Minibinder design against a bacterial DUF3052 domain-containing protein

The site on this target, a bacterial DUF3052 domain-containing protein, is a mostly helical surface where valine, leucine, alanine and phenylalanine lie among charged and polar residues. A binder has to cover the nonpolar side chains while leaving the nearby charges either water or a suitable partner. The starting design is a 75-residue minibinder that faces the site with two helices.

Target sequence: MPARKQSQRASTKTAGYSGTPLPKKLGIRDNYSAVLINAPDRFERKLDPVPTTAKIVTDPKNANVAVLFAYSVAELVRDFRPLAKALPEKTALWIAWPKKASGVATDLNENVVRELGLASGWVDYKVCAIDETWSGLCFARKKN

Starting binder sequence: QDDEDDEQEFLEFLLELLASLVRRYRERRRRNHKHNHEDEEDFLEFVATFLRAYAEFRRDNRSRRRRRRYRRFFQ

Backbone model:
Amino acid sequence: MPARKQSQRASTKTAGYSGTPLPKKLGIRDNYSAVLINAPDRFERKLDPVPTTAKIVTDPKNANVAVLFAYSVAELVRDFRPLAKALPEKTALWIAWPKKASGVATDLNENVVRELGLASGWVDYKVCAIDETWSGLCFARKKN
Amino acid sequence: QDDEDDEQEFLEFLLELLASLVRRYRERRRRNHKHNHEDEEDFLEFVATFLRAYAEFRRDNRSRRRRRRYRRFFQ
């Protein structure tokens, strides 16, 4: 049996699309806790495997990364402030909304999401396609 | 009762968002005279978007109350 299977498997896994696994795209690192709010069914499976000691939790209190899924501006406005209040100061906050190409009805787009974050004291610094359905914009709290 | 608290919190946040947008719009106008019309169109579109979100929130709350308990007048 060949002794070099592991290096080829690692390359194949990371080279699939942009070469970046979803946990890494979202900034989920070793020892991190990540919380998913309003996530679509089975979304957690797309994060598997998470980094070795990272975990997906339900309580935002100690989350290093949070992902808030929203289908509409009304949902986002309703859910944003309670979540933001519960998150630690240094948490990376993703807001995810449906892509236009997904066919999922939404009044959200990147500009609306950005303006909501900025008006709320958060500053965006990364955008990515989360998967075929969801776009995401990542925020950090604005420093004084 | 809980619906009223939720609506008040939604409105308060929405008003804070609109106030922030007004401040940012005024700041951009002060800095950039050449494209005031495009900035105005963008600002008005954001305002319309947030106002539509409030109308949607109100419809959803009315629908929930009607579905919860109606027996009104198949009379």
């Amino acid at each position: 049996m060949p002794a070099r299977k592991q290096s080829q498997r690692a390359s194949t896994k990371t080279a699939g699309y942009s070469g970046t696994p979803l946990p890494k795209k979202l900034g989920i690192r070793d020892n991190y806790s990540a919380v998913l709010i309003n996530a679509p069914d089975r979304f957690e499976r797309k994060l598997d495997p998470v980094p070795t000691t990272a975990k997906i939790v339900t309580d935002p209190k100690n989350a290093n990364v949070a992902v808030l899924f929203a289908y509409s501006v009304a949902e986002l406005v309703r859910d944003f402030r309670p979540l933001a209040k519960a998150l630690p100061e240094k948490t990376a906050l993703w807001i995810a909304w449906p892509k236009k190409a997904s066919g999922v009805a939404t009044d959200l787009n990147e500009n609306v999401v950005r303006e909501l974050g900025l008006a709320s004291g958060w500053v965006d610094y990364k955008v990515c396609a989360i998967d075929e359905t969801w776009s995401g914009l990542c925020f950090a709290r604005k420093k004084n | 009762q809980d619906d009223e608290d939720d609506e008040q919190e939604f409105l308060e946040f929405l008003l804070e968002l609109l106030a922030s947008l007004v401040r940012r719009y005024r700041e951009r106008r002060r800095r950039n005279h050449k494209h005031n019309h495009e900035d105005e169109e963008d600002f008005l579109e954001f305002v319309a978007t947030f106002l539509r979100a409030y109308a949607e929130f109100r419809r959803d709350n009315r629908s929930r109350r009607r579905r919860r308990r109606y027996r009104r007048f198949f009379q």

All structures here are modelled, so every effect on binding is a prediction rather than a measurement. Each step makes a mutation in the best binder so far, called the reference, and is compared with it.

Step 1. A53S changes a helix 2 alanine that rests against target V73 and A74. Under this mutation, predicted affinity moves downward. The binder can no longer be placed reliably, so there are no new contacts to read. A hydroxyl is probably costly to bury against two nonpolar side chains. The starting design remains the reference.

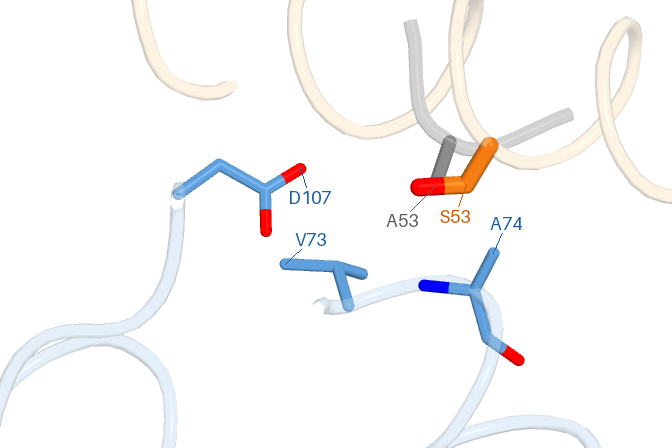
A53S near target V73, A74 and D107, with the old side chain in gray, the new one in orange and target residues in blue. Only one of the repeated predictions is pictured each time, with dashes for its possible hydrogen bonds; the text follows the consensus of the predictions, so the two can differ.

Step 2. E56L replaces a helix 2 glutamate that lies close to the like charge of target D107. Predicted affinity for the target worsens, and the mutation is dropped. No dependable binding geometry emerges to explain the loss. Leucine removes an apparent repulsion, but a hydrophobic group may suit this polar edge even less.

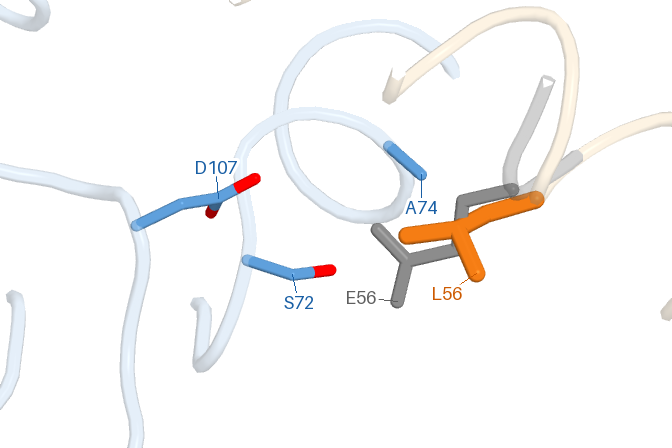
E56L with target S72, A74 and D107.

Step 3. L17K puts lysine in place of a helix 1 leucine that contacts target L116. The computed outcome for engagement of the target is a large loss, and the lysine is not kept. The complex has no well-defined arrangement. The likely cause is a charge that would have to shed its water to sit against a nonpolar surface.

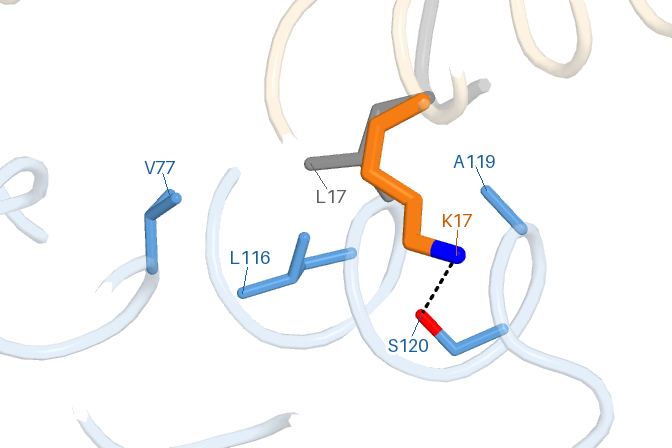
L17K with target V77, L116, A119 and S120.

Step 4. E16N alters the helix 1 glutamate that forms a salt bridge with target R81. With asparagine there, modelled affinity falls, so E16 stays. The binder's placement becomes uncertain. Asparagine is shorter and neutral, and presumably cannot replace the charge pairing with the arginine.

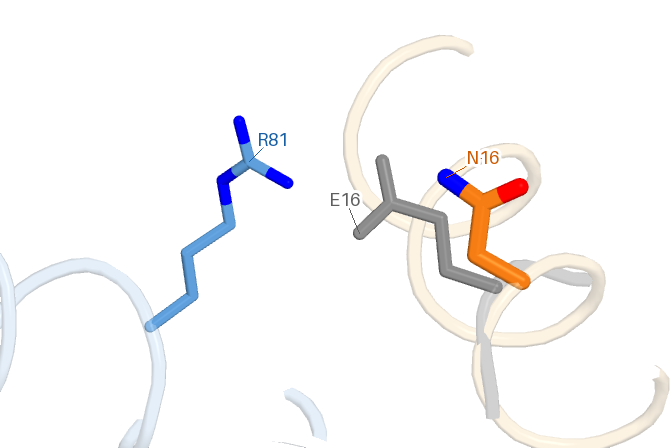
E16N with target R81.

Step 5. T49Y enlarges a helix 2 threonine that only grazes target V73, D107 and V112. Expected affinity worsens, and the starting design is still the reference. The model offers no trustworthy contacts for the tyrosine. One possibility is that the ring needs more room than this gap allows.

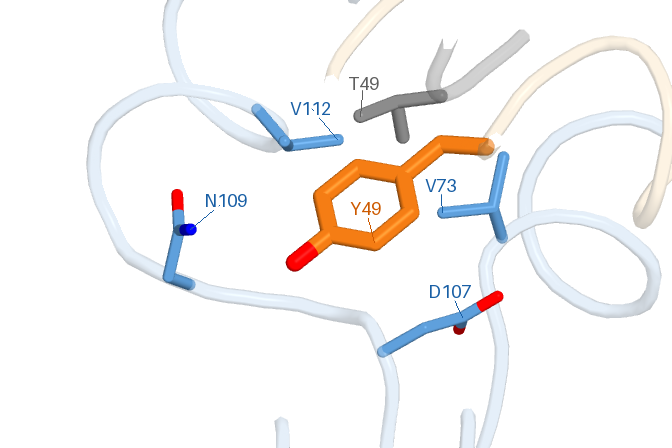
T49Y with target V73, D107, N109 and V112.

Step 6. F46M exchanges a helix 2 phenylalanine that lies against target N111, V112 and E115. The predicted outcome for binding is a large improvement, and this design becomes the reference. Methionine touches the same residues, while binder F50 gains contact with target V112. A slim, flexible chain probably fits this partly polar patch better than a rigid ring and lets the neighbouring F50 settle in.

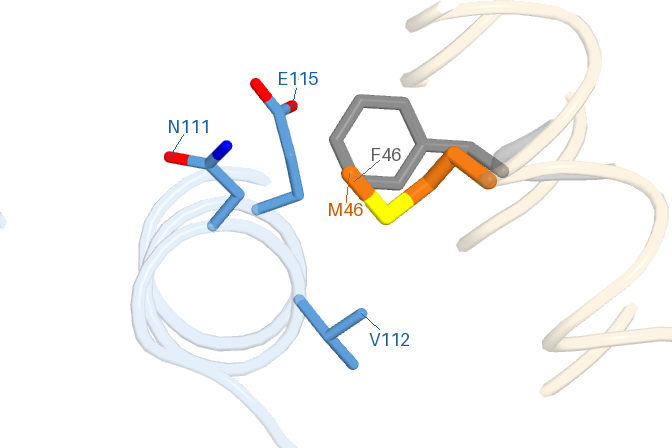
F46M with target N111, V112 and E115.

Step 7. E45R reverses the charge of a helix 2 residue that has no lasting contact with the target. Under E45R, predicted affinity hardly moves, and the mutation is not carried forward. Arginine finds no steady partner either, although binder T49 now meets target D107. Charge seems to matter little at a position outside the contact surface.

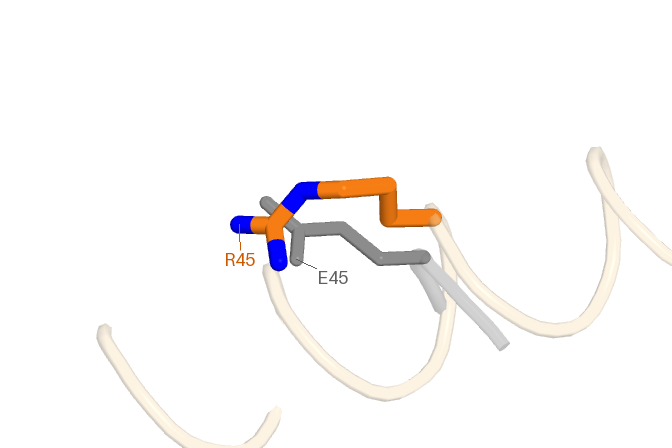
E45R, with no target residue near enough to be drawn.

Step 8. M46I replaces the new helix 2 methionine, which touches target N111, V112 and E115. Computed affinity worsens, so M46 stays. Isoleucine keeps target N111 and V112 but loses E115. Being shorter and branched near the backbone, it probably lacks methionine's reach, which suggests that being smaller than phenylalanine is not the whole advantage.

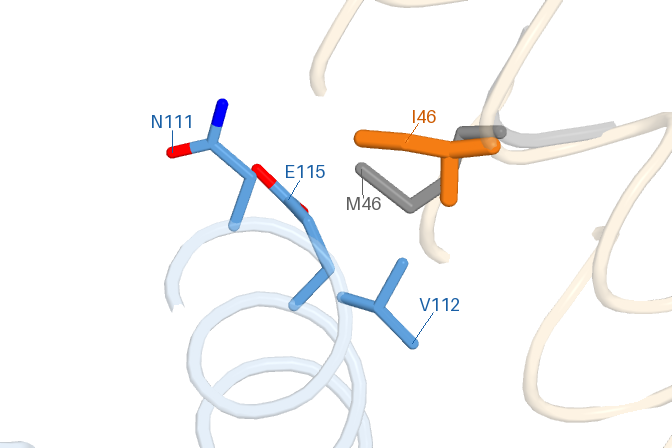
M46I with target N111, V112 and E115.

Step 9. F13Y adds a hydroxyl to the helix 1 ring that, in the reference, nestles among target V77, F80, R81, L116 and S120. The predicted outcome is essentially no change, and F13 is retained. Tyrosine hydrogen-bonds to target S120 but loses L116, and binder R28 forms a salt bridge with target E115. The polar gains may simply offset the lost nonpolar contact and the cost of desolvation.

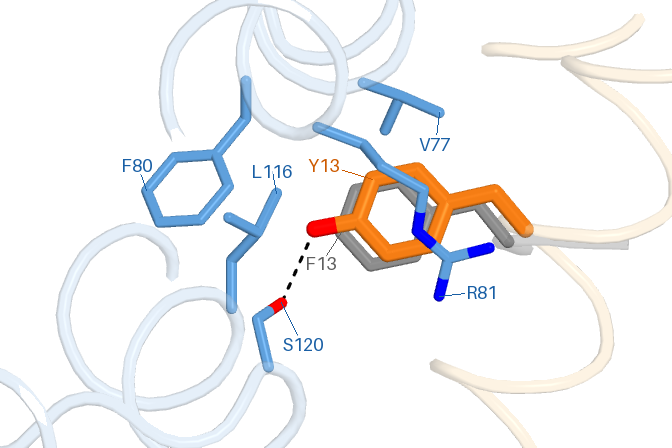
F13Y with target V77, F80, R81, L116 and S120.

Step 10. F73M changes a loop residue near the binder's C-terminus, modelled against target I37 and L83 outside the main site. Under this mutation, expected affinity stays about level, and the reference stands. Methionine makes no persistent target contact, so the ring's contacts probably contribute little.

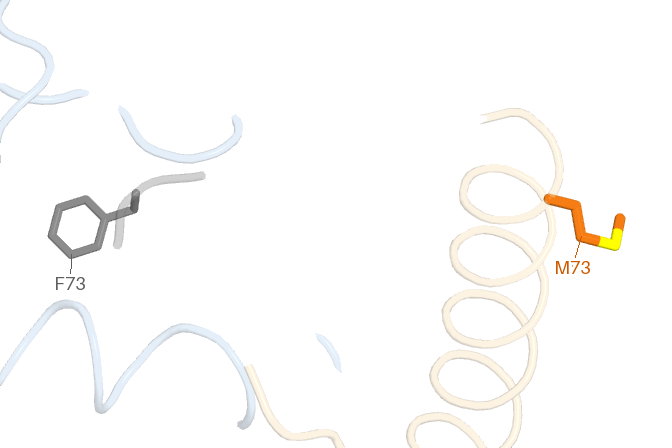
F73M, with the old binder laid onto the new pose and no target residue close enough to draw.

Step 11. F74Y modifies the next residue in that loop, which touches target P82. Predicted affinity is roughly maintained, and the mutation is not adopted. Tyrosine has no stable contact with the target. This again suggests that the binder's tail is incidental to the interface.

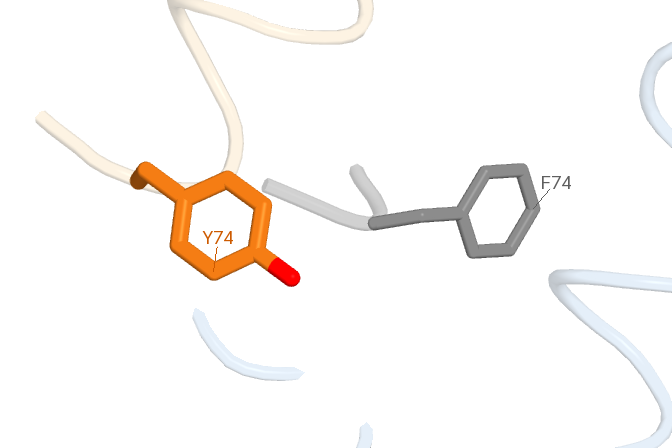
F74Y, with the old binder overlaid on the new pose and no target residue within drawing range.

Step 12. L17I swaps the helix 1 leucine on target L116 for its isomer. The modelled outcome for target engagement is an improvement, and the reference now carries both F46M and L17I. Isoleucine keeps target L116 and adds A119, while binder F50 extends its contacts to target V77 and L116. The side chain stays nonpolar, unlike lysine, and its different branching probably lets both helices sit more snugly.

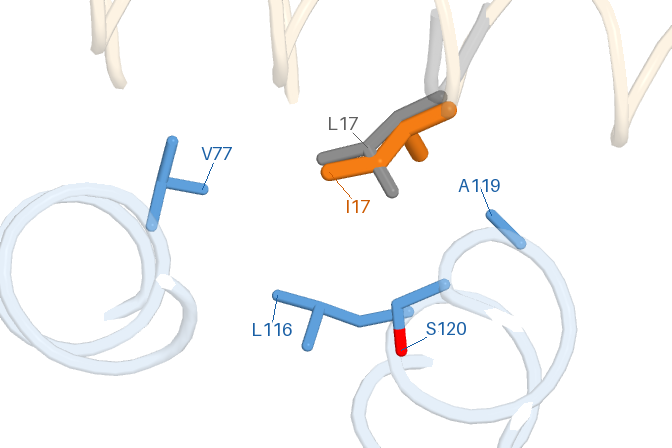
L17I with target V77, L116, A119 and S120.

Step 13. F13W places a larger ring at the helix 1 position that contacts target V77, F80, R81, L116 and S120. Under F13W, predicted affinity drops sharply, and the mutation is discarded. Tryptophan keeps all those neighbours and hydrogen-bonds to target S120. However, binder F10 loses target A74 and R78, and binder I17 loses target L116. The bulkier ring likely wedges helix 1 away from the surface, at a cost that a hydrogen bond cannot repay.

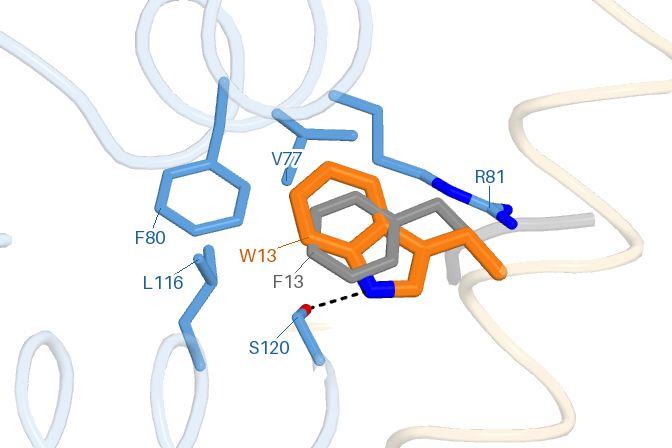
F13W with target V77, F80, R81, L116 and S120.

Step 14. F50I removes the helix 2 ring that spans target V73, V77, V112 and L116. Computed affinity worsens greatly, so F50 stays. Isoleucine holds no steady contact with the target. It appears too short to reach this hydrophobic patch.

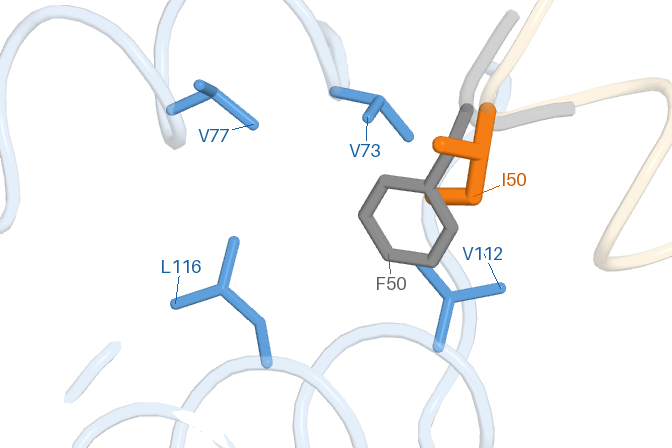
F50I with target V73, V77, V112 and L116.

Step 15. F50L substitutes leucine for the same ring over target V73, V77, V112 and L116. The predicted outcome for binding is a loss, though a milder one than with isoleucine, and the reference is unchanged. Leucine just brushes target V73. Branching farther from the backbone may preserve a little reach, but neither aliphatic residue matches the ring's coverage.

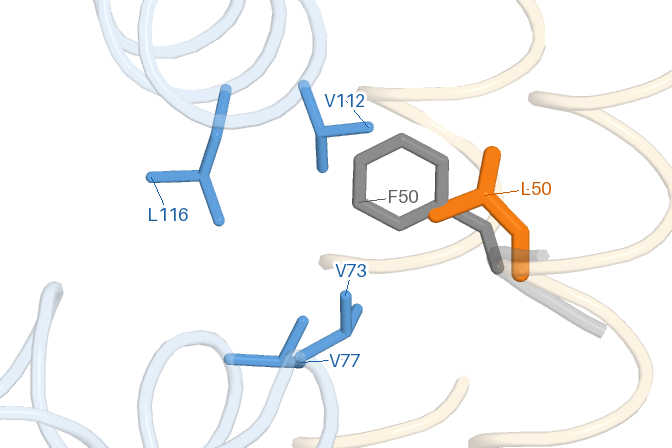
F50L with target V73, V77, V112 and L116.

Step 16. D6E lengthens a helix 1 aspartate that makes no consistent target contact. With glutamate there, modelled affinity scarcely moves, and D6 is retained. The new side chain lightly touches target R78. The charges are complementary, but so glancing a contact is probably worth little in competition with water.

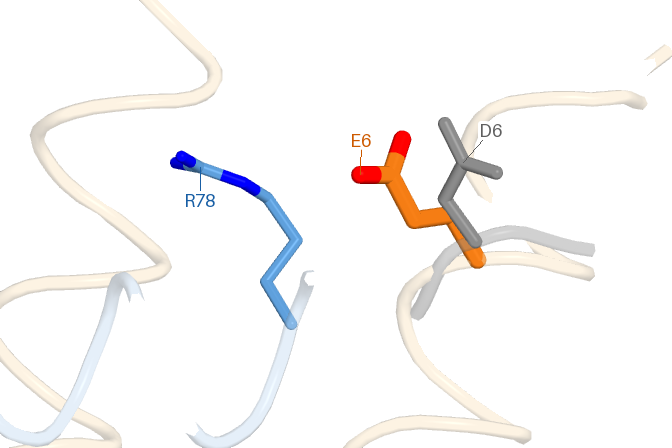
D6E with target R78.

Step 17. F10N puts a small polar residue in place of a helix 1 ring that leans on target A74, V77 and R78. Predicted affinity is about maintained, and the reference keeps F10. Asparagine holds only target V77. Binder L14 gains target V77, and binder F57 gains target A74 and V77. Meanwhile, binder F50 loses target V77 and L116, and binder A53 loses target A74. Nearby nonpolar side chains seem to compensate for the missing ring as the interface shifts.

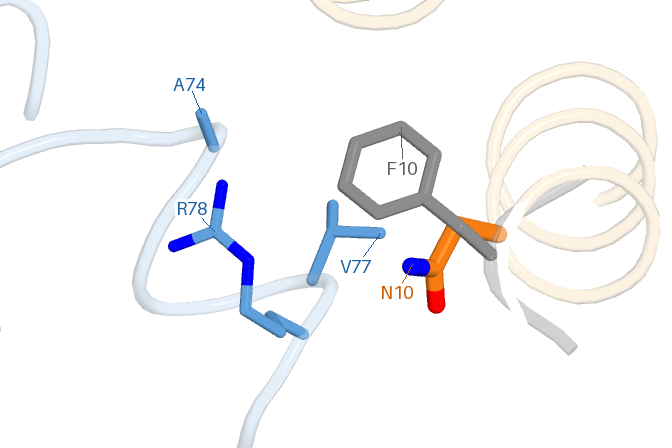
F10N with target A74, V77 and R78.

The best design overall is the starting binder with F46M and L17I. It is predicted to bind far better than the start, and its interface is modelled with confidence.

Final binder sequence: QDDEDDEQEFLEFLLEILASLVRRYRERRRRNHKHNHEDEEDFLEMVATFLRAYAEFRRDNRSRRRRRRYRRFFQ

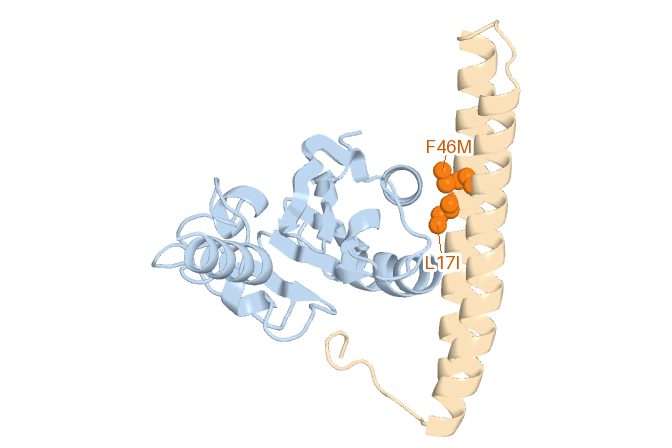
The whole final complex, with the target in pale blue, the binder in pale orange and the mutated side chains I17 and M46 as orange spheres.

The predictions favor a binder whose nonpolar side chains closely fit the patch around target V73, V77, V112 and L116. On helix 2, that means phenylalanine at 50 to span the patch, flexible methionine at 46 along target N111, V112 and E115, and alanine rather than serine at 53. On helix 1, it means isoleucine at 17 and a single aromatic ring, phenylalanine or tyrosine, at 13.

Around this core, the predictions favor keeping binder E16 paired with target R81, and glutamate over leucine at 56 despite nearby target D107. Binder R24 also forms a modelled salt bridge with target E115, though no mutation tests it. Binder positions 6, 10, 45, 73 and 74 tolerate the substitutions tried. The changes they disfavor are a positive charge at 17, extra bulk such as tryptophan at 13 or tyrosine at 49, and shorter branched side chains at 46 or 50.